The target was the toxin RelE, from the Terrabacteria group: MKWGEVELEPEVDKWFDSLGQDDQETAVFYVDLLAERGVLLGEPYTRQLRGKLRELRFHLSREAVRITYWIASGRRIILLTVFTKQRMREAAEIERAMRAMERCIAESHTADEE

The starting design was a 70-residue minibinder: DIEELKARVREAIMEAAAEGRALEAVYEFLAEIGFNEDNMREYIPLHLFAIRLLIRLGFLSDRRSDRRHR

Backbone model:
């Protein structure tokens, strides 16, 4: 049934823990939808940002949320960073997410090399 | 009217639940009513209603999808 498995970077994990119950339930819905549909989940829920970097998009009670992610081998969906949508900060948030993805890839590569 | 939308999404969920497609039914219903990035905020009460119904029926977990990483 489920396309893949979701893994949370510490930033996203901490963000989840900070949410009130209603917001957490909403976030779980969108994350589970992404896990179920994988690459088939399209707009308005996801968007490609740059290369392998993508974002999951939804609203909580007070804010438009973006969770950046990439899909690693083995159908692993790695949630990297989280931010609220603000016009003046989107480019900086994309760059920050790119750096997080690059670190994530490098760590996996190092582990594989033994 | 938000209460009419809640009744409609409940019906969609209940119809799909027998086939194990309740989560997909919410996704399809939102597309049907024109849910998009520009109106997401207006539909938060509808989302919460549908999500709670999915949790009650067992089609959605109320915890994160699992393992912290790597």
């Amino acid at each position: 049934m489920k396309w893949g498995e979701v893994e949370l970077e510490p930033e996203v994990d901490k963000w989840f823990d900070s949410l009130g119950q209603d917001d957490q339930e909403t976030a779980v819905f969108y994350v589970d939808l992404l896990a179920e549909r994988g690459v088939l989940l399209g707009e308005p829920y996801t968007r490609q940002l740059r290369g392998k970097l993508r974002e999951l998009r939804f609203h909580l009670s007070r804010e438009a949320v973006r969770i950046t992610y990439w899909i690693a081998s083995g159908r692993r969906i790695i949630l990297l960073t989280v931010f609220t949508k603000q016009r003046m900060r989107e480019a900086a948030e994309i760059e920050r997410a790119m750096r997080a993805m690059e670190r994530c890839i490098a760590e996996s590569h190092t582990a594989d090399e033994e | 009217d938000i209460e009419e939308l809640k009744a409609r999404v409940r019906e969609a969920i209940m119809e799909a639940a027998a086939e194990g497609r309740a989560l997909e039914a919410v996704y399809e219903f939102l597309a049907e009513i024109g849910f998009n990035e520009d109106n997401m905020r207006e539909y938060i009460p509808l989302h919460l209603f549908a999500i709670r119904l999915l949790i009650r029926l067992g089609f959605l977990s109320d915890r994160r999808s699992d393992r912290r990483h790597r």

The site on RelE centred on a helix bearing the aromatic residues F29 and Y30, flanked by the acidic D22, D23, E25 and D32. Nearby strands and loops added P44, Y45, H59 and the basic R57 and R66. All structures and binding outcomes here were computed, and none was measured.

Round 1 made the replacement L23E in the binder's second helix. The starting design had no reliable pose, so the leucine's contacts were unknown. Predicted affinity was lower, and the start remained the working design. The variant could not be placed reliably either, leaving the cause open.

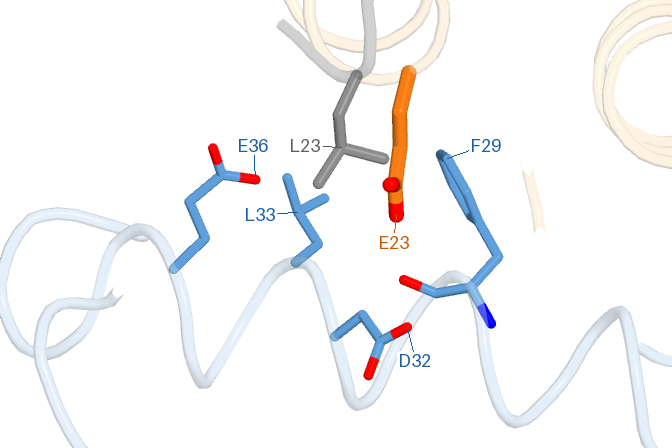
Binder replacement L23E, with the old side chain in gray, the new one in orange, and target residues F29, D32, L33 and E36 in blue. Throughout, dashed lines are the polar contacts of just the one model drawn; the text follows the consensus of the predictions, so the two can differ.

Round 2 tried E37R in a binder loop, again with no known contacts. It underperformed in silico and was dropped, with no trustworthy pose to explain why.

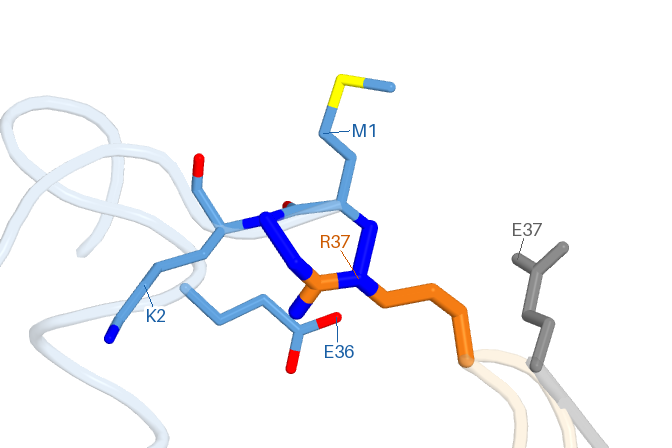
E37R with target M1, K2 and E36, the old binder overlaid on the new pose.

Round 3 combined I44Y in the binder's third helix with H69Y in its tail, neither position having established partners. The pair was predicted to improve binding and entered the working design. A credible pose now emerged. Binder Y44 hydrogen-bonded to target D23 and T26 and lay against H59, L60 and S61. Binder Y69 rested on target V6, L8 and V31 and hydrogen-bonded to D32 and the V28 backbone. Tyrosine offers both a broad ring and a hydroxyl, which may have suited these mixed surfaces, but neither replacement could be credited alone.

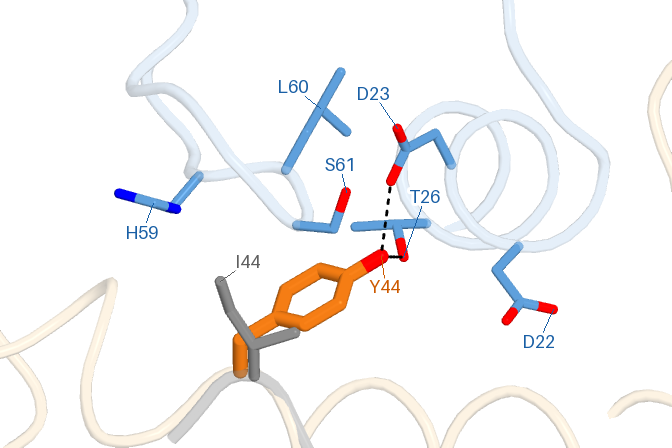
I44Y with target D22, D23, T26, H59, L60 and S61.

Round 4 introduced H47V in the third helix, where the histidine had touched and hydrogen-bonded to target Y30. The modelled interaction got far stronger, and the replacement was kept. Valine met both target F29 and Y30, and binder Y27 reached target R37, although Y44 lost its hydrogen bond to T26. A compact nonpolar side chain probably fitted the two aromatic rings better than a polar one, even at the cost of hydrogen bonds.

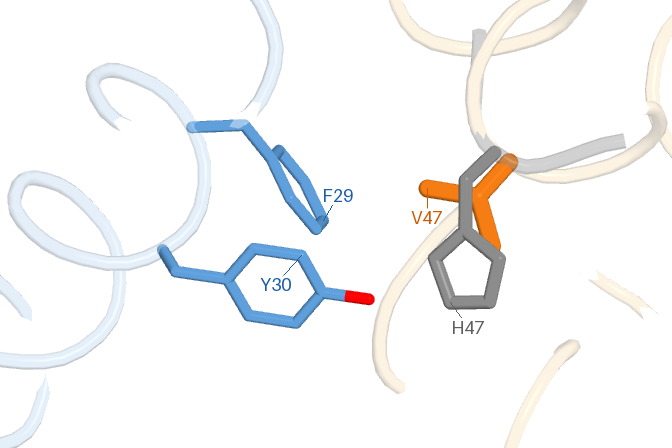
H47V with target F29 and Y30.

Round 5 paired M40L in the third helix with L60K in the following loop. The methionine had contacted target P44, R57 and F58, and the leucine target V28, F29 and D32. Predicted affinity was much lower, so both were discarded. L40 retained only P44, K60 found no lasting partner, and the salt bridges from binder E37 to target R66 and binder R64 to target D17 vanished, despite some gains elsewhere. Shorter reach at 40 and a charge on a partly nonpolar patch at 60 could each have contributed.

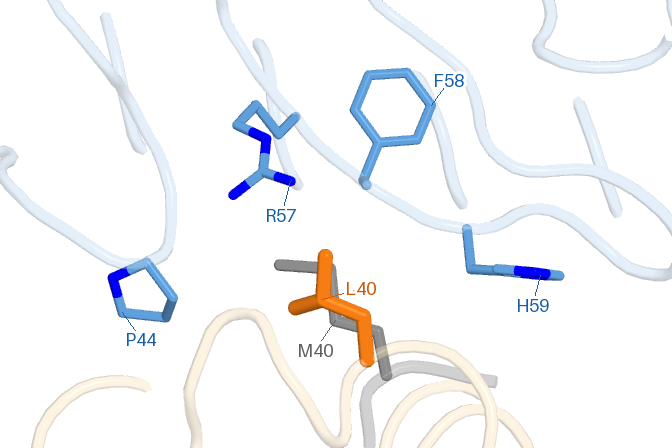
M40L with target P44, R57, F58 and H59.

Round 6 tested L54I at a third-helix leucine that leaned on target F29. It was predicted to be harmful and was not kept. Isoleucine made no persistent contact, and binder M40 lost target R57. Branching closer to the backbone probably left the side chain badly shaped to reach the ring.

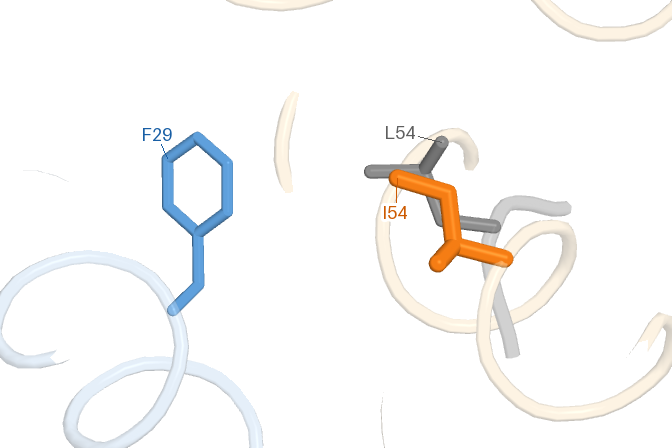
L54I with target F29.

In round 7, Y44H changed the binder ring lying against target T26, L60 and S61. Predicted affinity was about the same, and tyrosine stayed. Histidine still covered T26 and L60, suggesting that a smaller ring could do much of the job.

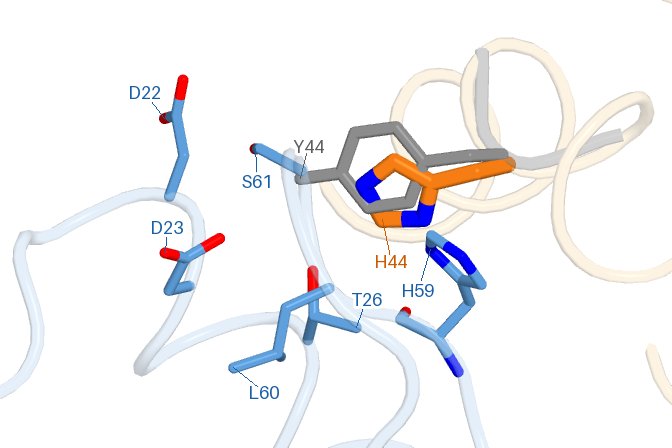
Y44H with target D22, D23, T26, H59, L60 and S61.

Round 8 joined two loop replacements, E37R and L60Y. The glutamate had formed salt bridges with target R57, R66 and K85, while the leucine sat on target V28, F29 and D32. The pair was predicted to impair binding and was set aside. Tyrosine kept the leucine's partners and added hydrogen bonds, but binder L54 lost target F29. The new arginine gave up the salt bridges and lay close to target R57. Repulsion between like charges was a plausible cause, though the bulkier tyrosine may have shared the blame.

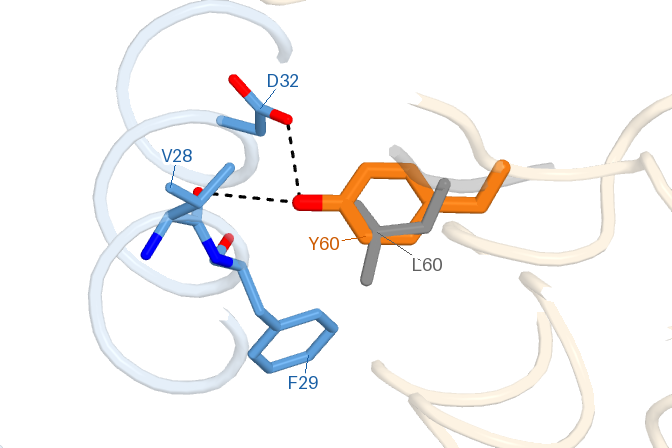
L60Y with target V28, F29 and D32.

Round 9 made Y69F in the tail, where the tyrosine by now only grazed target L8 and D13. The replacement was predicted to be harmless but was not adopted. Phenylalanine settled against L8, so the hydroxyl appeared dispensable.

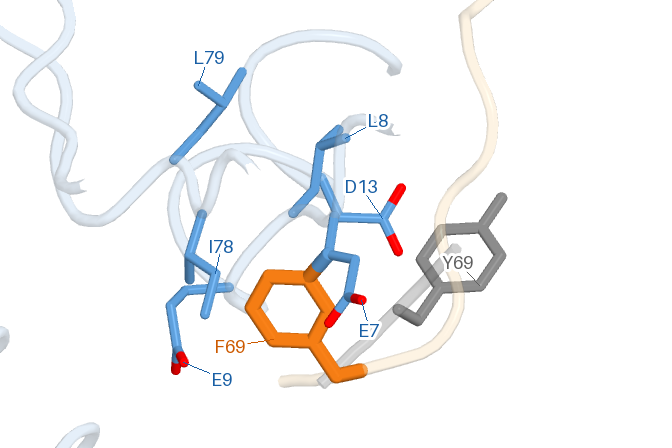
Y69F with target E7, L8, E9, D13, I78 and L79.

Round 10 tried R41K at a third-helix arginine resting on target H59. The modelled interaction held steady, and arginine stayed. Lysine, similarly long and positive, made the same contact.

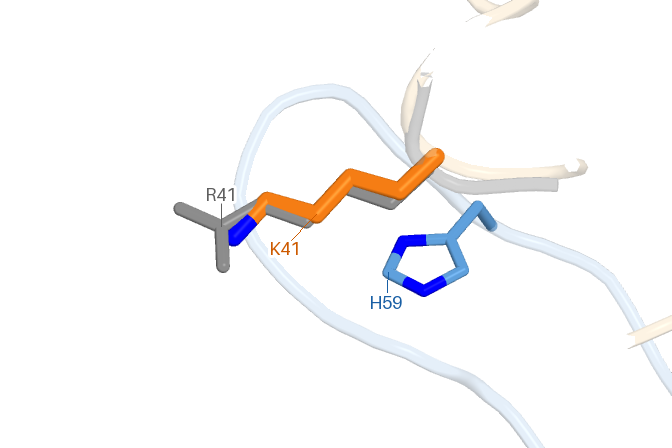
R41K with target H59.

Round 11 placed R70N at the binder's tip, where arginine formed a salt bridge with target E7 but also approached the positive target R76. Predicted affinity hardly moved, leaving the working design unchanged. Asparagine only brushed E7, so losing an attraction and a repulsion together may have evened out.

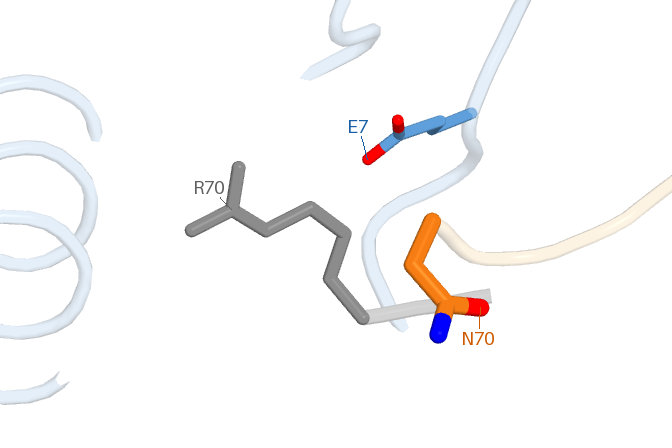
R70N with target E7, the old binder overlaid on the new pose.

In round 12, R68H altered a tail residue that skimmed target E7 and L8. It performed about equally in silico and was not retained. Histidine had only a faint contact with target E5, consistent with a peripheral position.

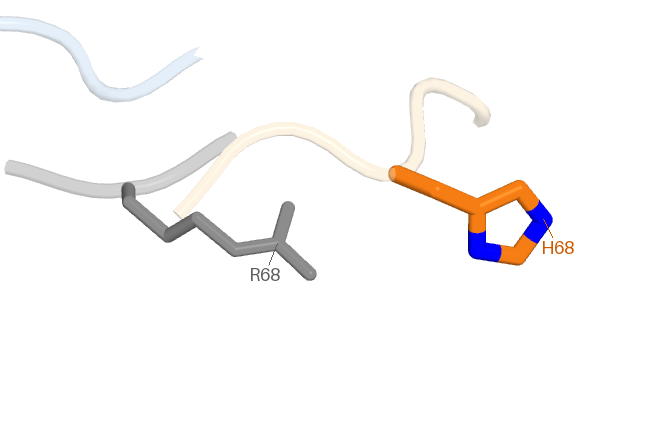
R68H, the old binder overlaid on the new pose, with no target residue near enough to draw.

Round 13 combined D62A and R70E in the tail. The aspartate had lightly touched target E25, and the arginine lay by target E7 and R76. The pair was predicted to be neutral and was left out. A62 made glancing contacts around target Q24 and E25, and E70 had no stable partner, suggesting that neither original charge mattered much.

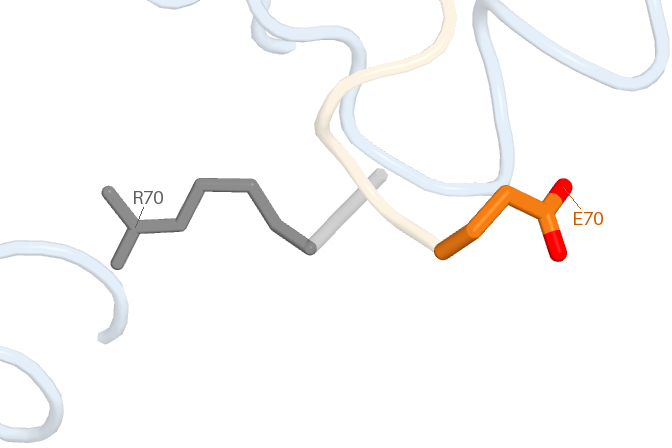
R70E, the old binder overlaid on the new pose, with no target residue within drawing range.

Round 14 introduced I51A in the third helix, where isoleucine pressed against target E25, T26 and F29. The variant outperformed the working design in silico and took its place. Alanine itself scarcely reached E25 and F29, but binder L30 now met target F29, binder F35 met target Y30, and Y44 regained its hydrogen bond to target D23. Removing bulk probably let the surrounding residues seat more closely.

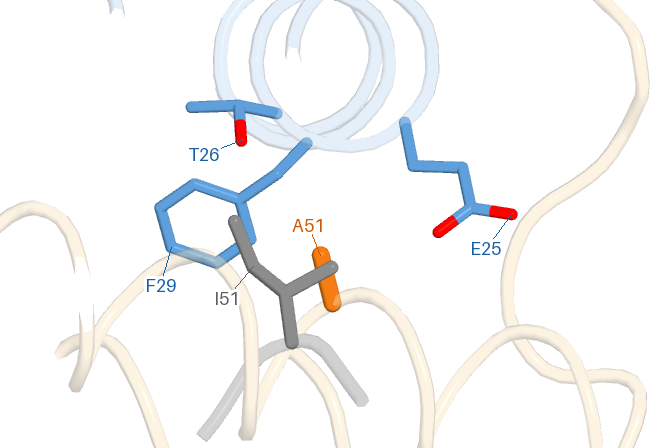
I51A with target E25, T26 and F29.

Round 15 tested R70H, with the terminal arginine now only just reaching target E7 and L8. Predicted binding was essentially unchanged, and arginine remained. Histidine held no regular contact, as might be expected of a loose chain end.

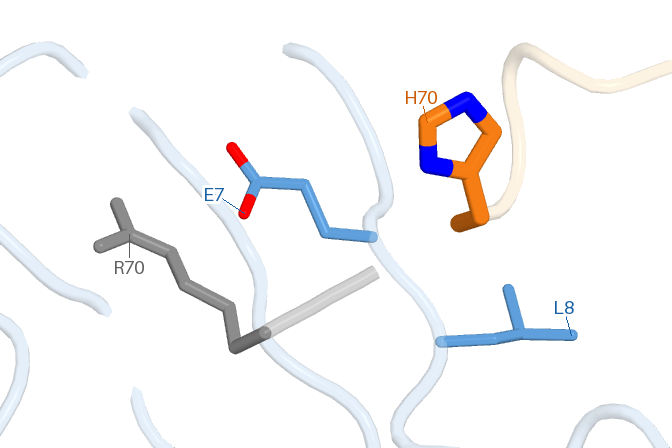
R70H with target E7 and L8, the old binder overlaid on the new pose.

Round 16 made R67K at a tail position in marginal contact with target V6. It was predicted to be harmless and was not carried forward. Lysine made no consistent contact, and there had apparently been little to lose.

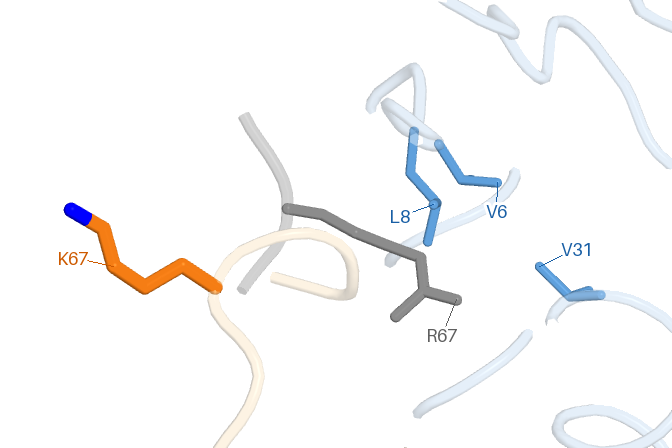
R67K with target V6, L8 and V31.

Round 17 paired R41S in the third helix with S61P in the loop beyond it. The arginine had lain on target H59, and the serine's backbone had hydrogen-bonded to target D32. The modelled interaction was about as strong as before, so neither was kept. S41 still touched H59. Proline, which lacks a backbone amide hydrogen, lost the bond but nestled against target V28, while the tail gained contacts with target V6, F16 and V31 that may have compensated.

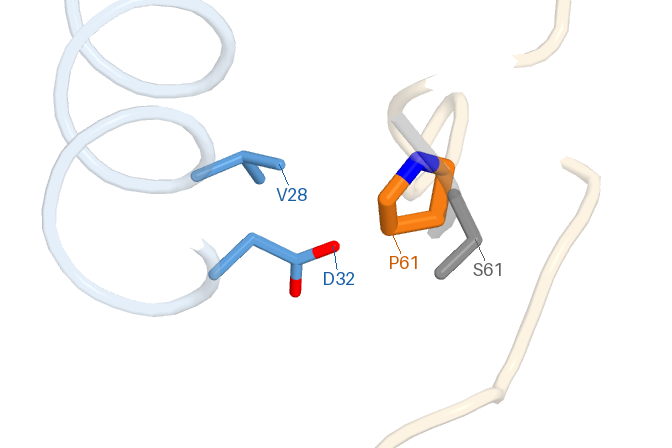
S61P with target V28 and D32.

The best design overall came from round 14 and carried I44Y, H47V, I51A and H69Y, with a confidently modelled interface and far higher predicted affinity than the start: DIEELKARVREAIMEAAAEGRALEAVYEFLAEIGFNEDNMREYYPLVLFAARLLIRLGFLSDRRSDRRYR

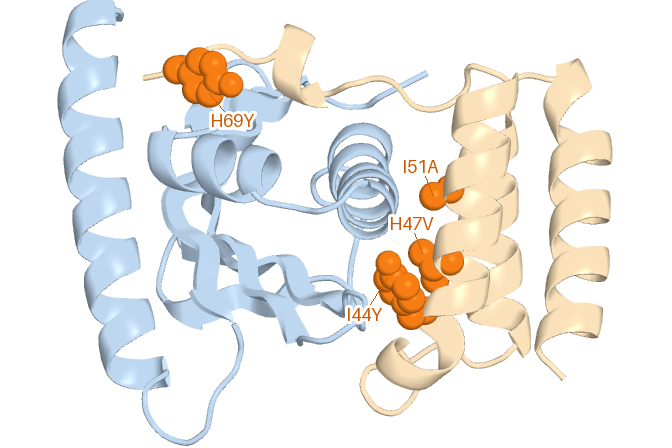
The final complex, with the target in pale blue, the binder in pale orange, and side chains that differ from the start as orange spheres.

The predictions favored a close nonpolar fit around target F29 and Y30, supplied by binder L23, V26, L30, F35, V47, L54 and L60. Shape mattered within this patch: valine was preferred to histidine at 47, alanine to isoleucine at 51, and leucine to isoleucine at 54. Around it, the favored design had an acidic residue at 37 facing target R57 and R66, a long, flexible methionine at 40 spanning target P44, R57 and F58, and a ring at 44 over target T26, where tyrosine and histidine served similarly. Binder R52 and R64 paired with acidic target residues, though neither was varied.

Binder position 41 and the tested tail positions from 61 onward were largely tolerant, with either tyrosine or phenylalanine acceptable at 69. The predictions argued against glutamate at 23 and arginine at 37 and, less certainly because they were tested only in pairs, against leucine at 40 and lysine or tyrosine at 60.